# Antibody side chains at the surface of ribosomal protein uL30m

A proline at the start of a helix marks the site considered here on large ribosomal subunit protein uL30m, a component of the mitochondrial ribosome. The binder is an antibody Fv, numbered sequentially along each of its heavy and light chains. Residues labelled neither heavy nor light belong to the target.

Target sequence: MSFFRITLHRSAIGLPTRTRSVLQALGLRRRCQTVFHPVSPQFAGMIFKVKELVRVEEVEHALTKTEMQDERRPEPGFYLEKAVPR

Starting design: VH: QVQLVQSGAEVKKPGASVKVSCKASGYTFSYHFMHWVRQAPGQGLEWMGRIFVFLNLIKYAPRLQDRVTMTRDTSTSTVYMELSSLRSEDTAVYYCARKFYRGGQYYFYWGQGTTVTVSS VL: DVVMTQSPLSLPVTLGQPASISCKSSQSLVDFYGFTMLNWFQQRPGQSPRRLIYEASNRASGVPDRFSGSGSGTDFTLKISRVEAEDVGVYYCMQDLLYPHTFGQGTRLEIK

Structure prediction before any mutation:
Amino acid sequence: MSFFRITLHRSAIGLPTRTRSVLQALGLRRRCQTVFHPVSPQFAGMIFKVKELVRVEEVEHALTKTEMQDERRPEPGFYLEKAVPR
Amino acid sequence: QVQLVQSGAEVKKPGASVKVSCKASGYTFSYHFMHWVRQAPGQGLEWMGRIFVFLNLIKYAPRLQDRVTMTRDTSTSTVYMELSSLRSEDTAVYYCARKFYRGGQYYFYWGQGTTVTVSS
Amino acid sequence: DVVMTQSPLSLPVTLGQPASISCKSSQSLVDFYGFTMLNWFQQRPGQSPRRLIYEASNRASGVPDRFSGSGSGTDFTLKISRVEAEDVGVYYCMQDLLYPHTFGQGTRLEIK
């Protein structure tokens, strides 16, 4: 299973509510936060809506919160919990 | 309605390359997935790979990864699949297929197919 | 690679009668969110495939309600409640959970 690795690299401050709602649905709240979502058409459409704010990679494994801390990144946004359906 | 129109049939000799095009009509080309699937005569379907056009993220089937190249041209809404070092077993109909999500639903539409014949 | 095994490979059916096609995967098709990544395609003679079912049980847009899908995990079934002449063709299951995406061998449905 492949995942989108999505990093918010620009601030959402001052952007329209619609754009911030998409970032929130992706689980991206703060600059430099990284989340993982399965590669799917639904998430592809969401990424497209915020394309100028994010960096996206395709990876084979999603990282847990603990694994992200071992990579010494800013506060990661990925959770092992229910996510927006594809 | 989005349609996928593929390039015409090709006849090739072993060792040559073929490049098949798939043109999408529509303004949503950039954020959907384009898949390539082939079907040898009298046989089933084989997935060759996929490109996420918007970000140029490509996955190839491991069996073909050394011989297949997928590219895109966003200005013409076209994706390409090139298969090199052709063998007789590469004789097949080659399909492109578009996978996307809209209006709460998942869509998977196929092109008309391109027949590639490899013979000496 | 995930192996997809269909049965039967040939299915002669009397017009108006039900038909059932089995598909088994070599491993679970349930994704991270609990969705089952199993598709059914129909290929009529001389035509491109079209998708009938996605996520094991959801009918794609424009697919008649006589088509239904069921199953979970590794065992799946496509059913046609009343076969019509236009249903002649080859039916494929396909998993899109893991790369490479893989298809079953196909089941040829014919009217006897």
């Amino acid at each position: 299973m492949s995942f989108f690795r999505i990093t918010l690299h620009r601030s959402a401050i001052g952007l329209p509510t619609r754009t911030r709602s998409v970032l929130q649905a992706l689980g991206l709240r703060r600059r430099c936060q990284t989340v993982f979502h399965p590669v799917s058409p639904q998430f592809a459409g969401m990424i497209f809506k915020v394309k100028e704010l994010v960096r996206v990679e395709e990876v084979e494994h999603a990282l847990t919160k603990t694994e992200m801390q071992d990579e010494r990144r800013p506060e990661p946004g990925f959770y092992l919990e229910k996510a927006v359906p594809r | 309605q989005v349609q996928l129109v593929q390039s015409g049939a090709e006849v090739k000799k072993p060792g040559a390359s073929v490049k098949v095009s798939c043109k999408a009509s529509g303004y949503t080309f950039s954020y959907h997935f384009m898949h390539w699937v082939r079907q040898a005569p009298g046989q089933g379907l084989e997935w060759m790979g996929r490109i996420f056009v918007f970000l140029n993220l490509i996955k190839y089937a491991p069996r073909l990864q050394d011989r297949v190249t997928m590219t895109r041209d966003t200005s013409t809404s076209t994706v390409y699949m090139e298969l090199s070092s052709l063998r007789s077993e590469d004789t097949a109909v080659y399909y492109c297929a578009r996978k996307f999500y809209r209006g709460g639903q998942y869509y998977f539409y196929w092109g008309q197919g391109t027949t590639v014949t490899v013979s000496s | 690679d995930v192996v997809m095994t269909q049965s039967p490979l040939s299915l002669p059916v009397t017009l108006g009668q039900p038909a059932s096609i089995s598909c088994k995967s070599s491993q679970s098709l349930v994704d991270f969110y609990g969705f089952t990544m199993l598709n059914w395609f129909q290929q009529r003679p001389g035509q491109s495939p079209r998708r009938l079912i996605y996520e094991a049980s959801n009918r794609a847009s424009g697919v008649p309600d006589r088509f239904s899908g069921s199953g979970s995990g590794t065992d799946f079934t496509l059913k046609i409640s009343r076969v019509e002449a236009e249903d002649v063709g080859v039916y494929y299951c396909m998993q899109d959970l893991l790369y490479p995406h893989t298809f079953g061998q196909g089941t040829r449905l014919e009217i006897k």

All structures and binding effects are computational predictions, and none comes from experiment. Each candidate is made from the running best, initially the starting design, and compared with it.

## The acidic strand and the helix face

Heavy R50K, in CDR-H2, is predicted to be detrimental. The arginine forms a salt bridge with E58 on a target strand, whereas the lysine variant has no reliably modelled binding position. Because lysine keeps the positive charge, arginine's reach or its broad guanidinium group may be what matters.

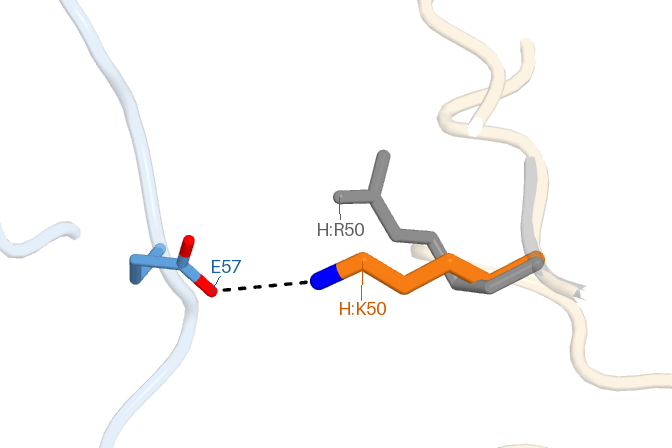
Heavy R50K near target E57, with the previous binder overlaid on the new pose, the old side chain in gray, the new in orange and the target in blue. Only one of the repeated predictions is pictured each time, with dashes for its possible hydrogen bonds; only those that persist from model to model count as bonds in the text.

With heavy Y31M and light L97V together, predicted affinity stays about level with the running best. In CDR-H1, methionine keeps the tyrosine's contact with F48 but loses G45. In CDR-L3, the shorter valine only grazes M1, which leucine rests against. Light F35 also gains contact with R86, so small effects could be cancelling.

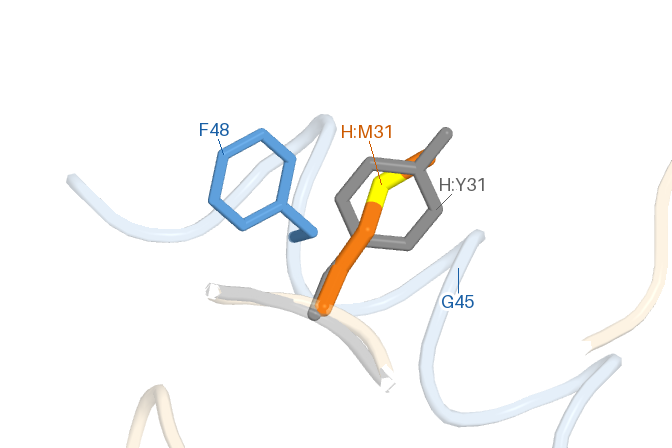
Heavy Y31M beside target G45 and F48.

Heavy R50H is expected to disfavor complex formation. The model again cannot place the antibody with confidence. Histidine is shorter than arginine and mostly uncharged at neutral pH, so it is probably a poor replacement in the salt bridge to E58.

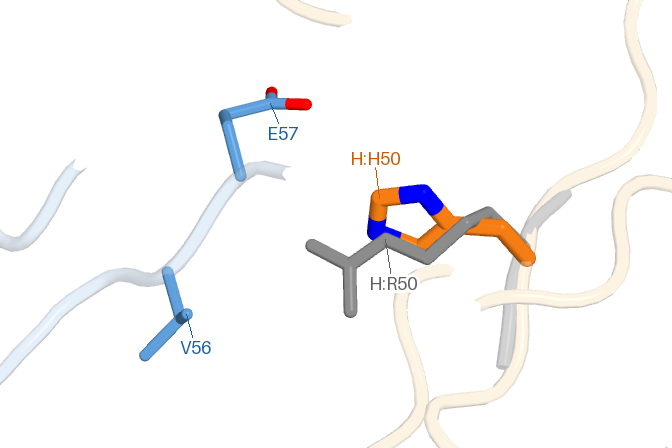
Heavy R50H near target V56 and E57, with the previous binder overlaid on the new pose.

Heavy Y31W is computed to be inconsequential. Tryptophan covers G45 and F48 as tyrosine does, while elsewhere heavy Y106 loses its hydrogen bond to Q42. The larger ring appears to bring no net advantage on this part of the helix.

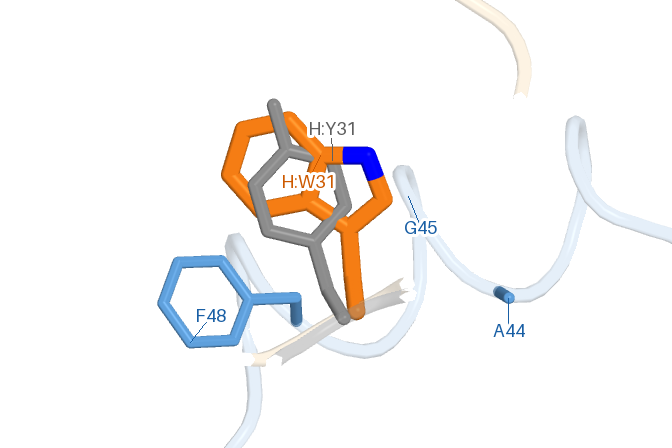
Heavy Y31W beside target A44, G45 and F48.

For the candidate combining heavy Y31T and heavy Y106W, predicted affinity sinks below the running best. Beforehand, heavy Y31 lies against G45 and F48, and heavy Y106 in CDR-H3 touches P41 and hydrogen-bonds to Q42. Afterwards, the arrangement of the complex is uncertain. Threonine offers less surface and tryptophan lacks tyrosine's hydroxyl, but neither edit can be singled out as the cause.

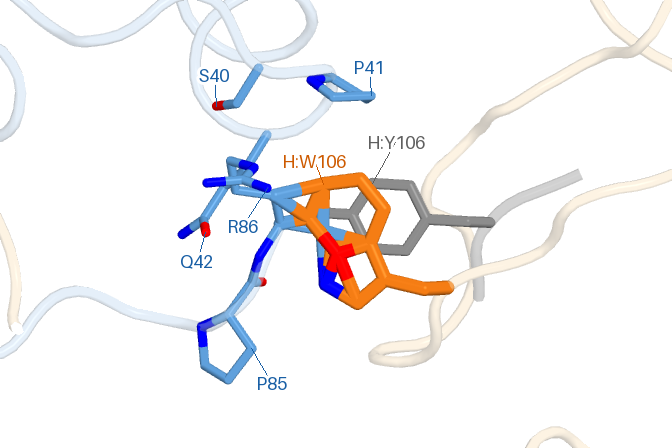
Heavy Y106W with target S40, P41, Q42, P85 and R86.

## The light-chain edge and the surface around P41

Light F35Y, in CDR-L1, is expected to leave complex formation essentially unaffected. Neither ring holds a persistent contact with the target in this comparison, so the added hydroxyl presumably has little to engage.

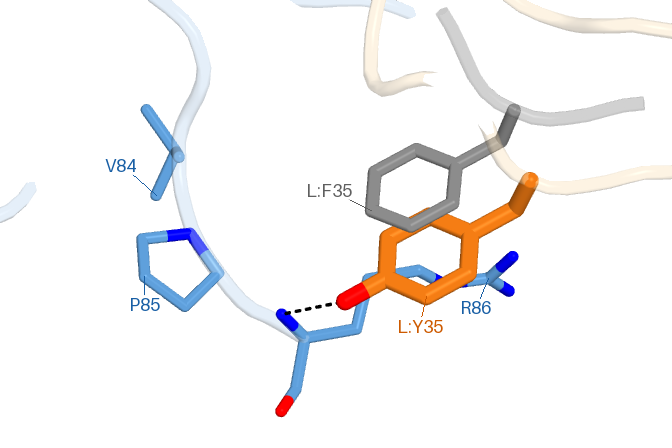
Light F35Y with target V84, P85 and R86.

Heavy R50K paired with light Y33A is predicted to be detrimental. The pair removes both the arginine that bridges to E58 and a tyrosine that hydrogen-bonds to H37 and lies against P38 and F43. No dependable model of the complex results. Since heavy R50K is unfavorable alone, the alanine's own cost is unresolved.

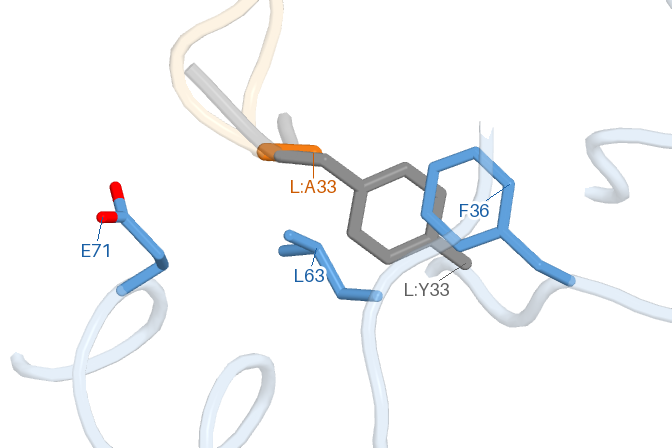
Light Y33A with target F36, L63 and E71, the previous binder overlaid on the new pose.

The heavy F33W variant's predicted affinity sinks far below the running best. This CDR-H1 phenylalanine fits against V39, S40, P41 and A44, where a loop enters the helix. With tryptophan, the antibody has no well-defined placement, which suggests that the space cannot accommodate a larger ring system.

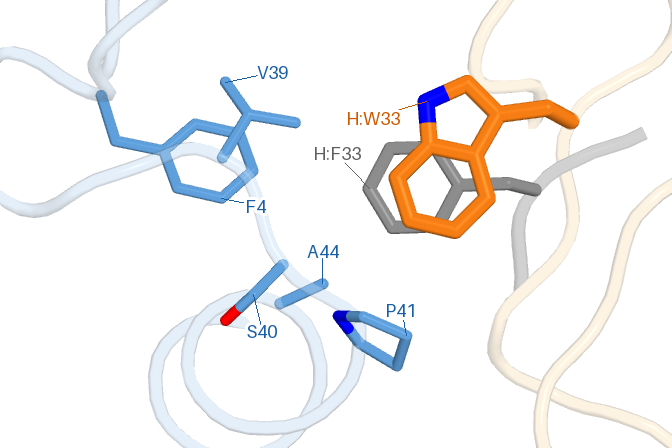
Heavy F33W with target F4, V39, S40, P41 and A44.

Heavy K99D, in CDR-H3, is expected to favor complex formation strongly, and this candidate becomes the running best. Lysine presses against P41, whereas aspartate scarcely reaches it, and heavy Y106 gains packing against Q42. These modest contact changes do not fully explain so large an effect. One possibility is that a long, positively charged side chain is costly to bury beside the nonpolar proline, and that replacing it lets the loop settle.

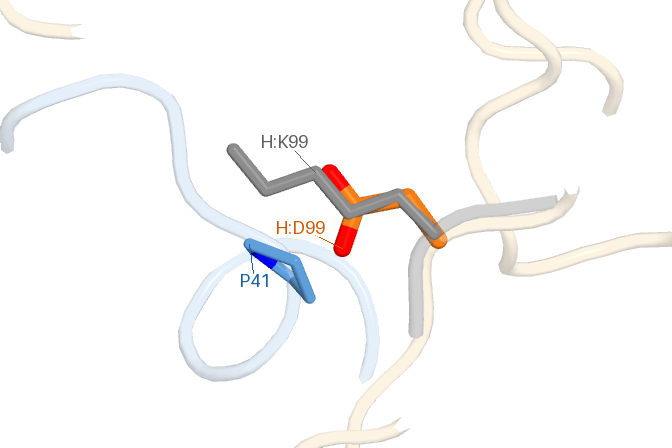
Heavy K99D beside target P41.

## The amino terminus, the strands and the helix rim

Light L98W, in CDR-L3, is computed to be inconsequential. Leucine rests on M1, and the bulkier tryptophan only brushes it. Close packing from this position onto the possibly mobile terminal methionine seems to contribute little.

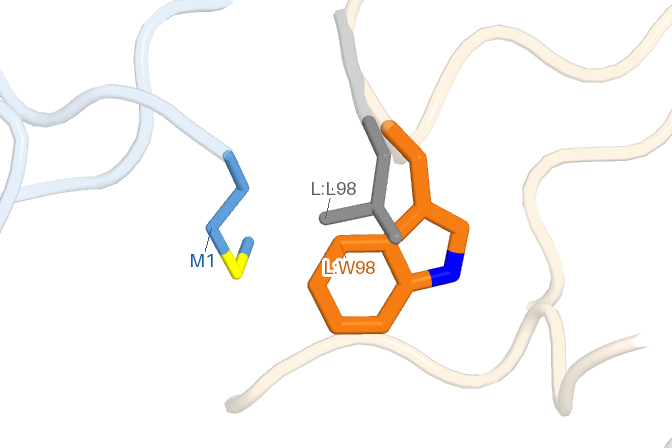
Light L98W beside target M1.

The heavy L57F variant's predicted affinity rises above the running best, and the edit is carried forward with heavy K99D. In CDR-H2, leucine contacts F4 and E58; phenylalanine keeps these and extends to V56 and E57. A flat ring plausibly covers more of the strand surface, where even glutamates offer nonpolar carbons for packing.

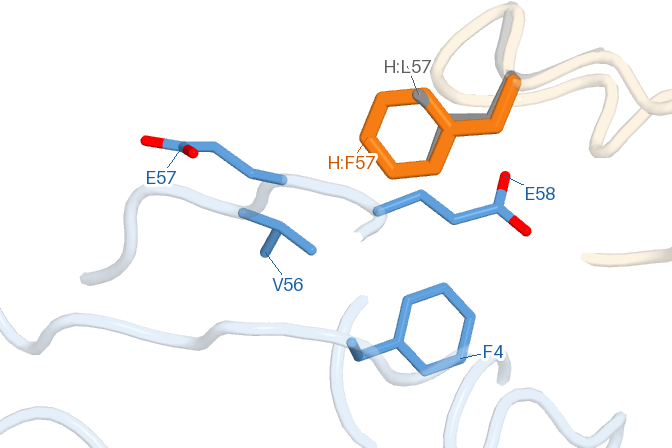
Heavy L57F with target F4, V56, E57 and E58.

Heavy Y31F together with heavy F57L is expected to disfavor complex formation. Heavy F31 retains F48 but loses G45, and the restored leucine gives up V56 and E57. Elsewhere, R86 gains a salt bridge with light D31 and a contact with light E55, apparently without compensating. The preceding candidate points to the return of leucine as a likely cause, although heavy Y31F may contribute.

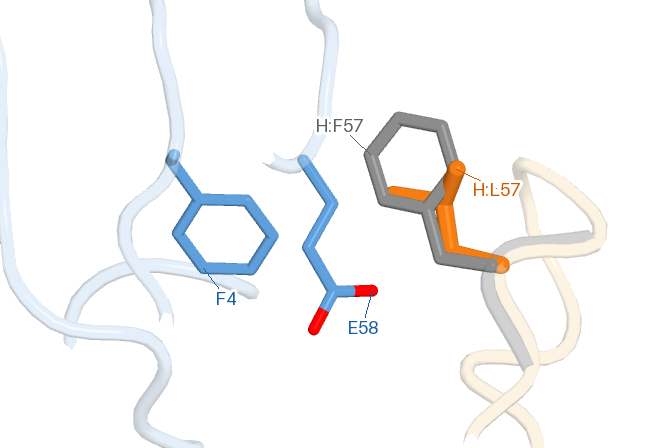
Heavy F57L with target F4 and E58, the previous binder overlaid on the new pose.

Heavy Y31D is predicted to be inconsequential. Aspartate still touches F48 but no longer meets G45. Tolerance of a small, charged residue suggests that this position is partly exposed and does not need an aromatic ring.

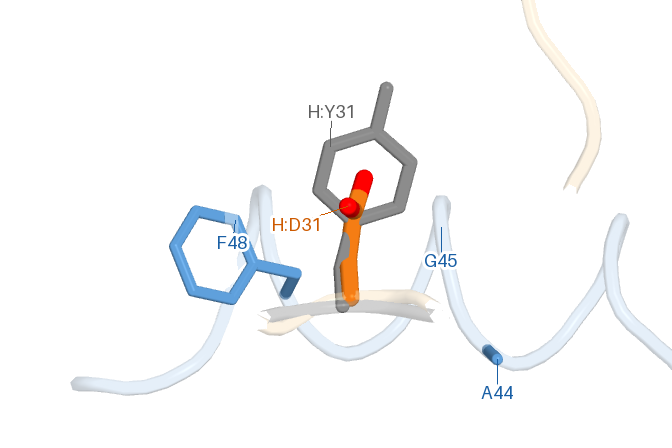
Heavy Y31D with target A44, G45 and F48, the previous binder overlaid on the new pose.

With heavy F52I and light F32P together, predicted affinity rises above the running best, and both edits are kept. Heavy I52 holds the contact with F4 but releases A44, while heavy F54 gains A44 and I47 and heavy L55 gains F4. Light P32 sits against M1 and F3, where the phenylalanine only skims M1. The smaller isoleucine may let CDR-H2 fit more closely, and proline may stiffen CDR-L1, but their contributions cannot be separated.

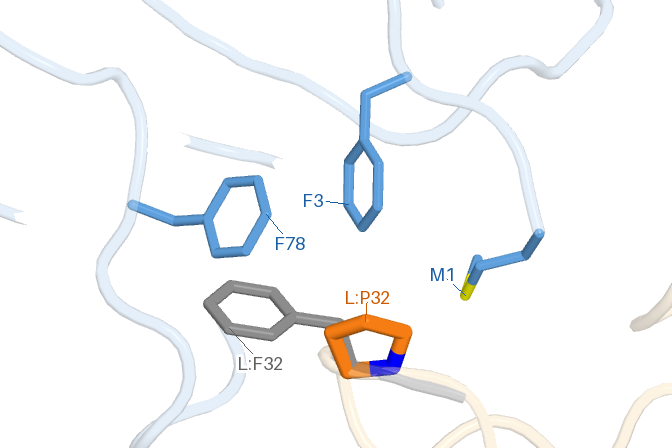
Light F32P with target M1, F3 and F78, the previous binder overlaid on the new pose.

Heavy S30V, in CDR-H1, is expected to leave complex formation largely unaffected and is not kept. Serine and valine both contact F48, while heavy F33 loses its contact with A44. Extra nonpolar surface at this rim brings no evident net gain.

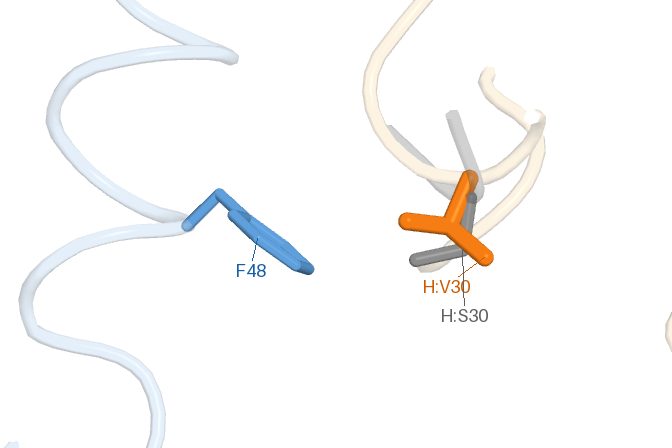
Heavy S30V beside target F48.

## The interface as a whole

The overall best design carries heavy F52I, heavy L57F, heavy K99D and light F32P, and is predicted to bind far better than the starting design. Its interface is modelled with confidence.

Final design: VH: QVQLVQSGAEVKKPGASVKVSCKASGYTFSYHFMHWVRQAPGQGLEWMGRIIVFLNFIKYAPRLQDRVTMTRDTSTSTVYMELSSLRSEDTAVYYCARDFYRGGQYYFYWGQGTTVTVSS VL: DVVMTQSPLSLPVTLGQPASISCKSSQSLVDPYGFTMLNWFQQRPGQSPRRLIYEASNRASGVPDRFSGSGSGTDFTLKISRVEAEDVGVYYCMQDLLYPHTFGQGTRLEIK

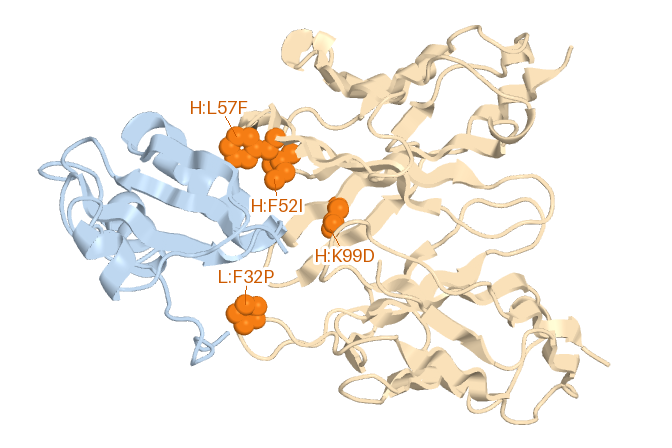
The final complex, with the target in pale blue, the binder in pale orange and side chains that differ from the start as orange spheres.

Along the target's strands, the predictions favor nonpolar cover bordered by positive charge. Phenylalanine is preferred to leucine at heavy 57, joining heavy I52 and heavy L55 around F4, while heavy R50 and heavy K59 pair with E58 and E60 respectively. Near P41, the preferences are phenylalanine at heavy 33 and aspartate over lysine at heavy 99. Isoleucine at heavy 52 and proline at light 32 are supported only as a pair.

Heavy F54, heavy Y101, heavy Y106 and light Y33 supply aromatic contacts along the helix and nearby loops, and light E55 pairs with R86, although no candidate isolates their contributions. Heavy 30 and 31 and light 35, 97 and 98 accept some substitutions with little predicted change. The predictions argue against replacing heavy R50, even with lysine, and especially against tryptophan at heavy 33 or lysine at heavy 99, both of which put a larger side chain beside the target's proline.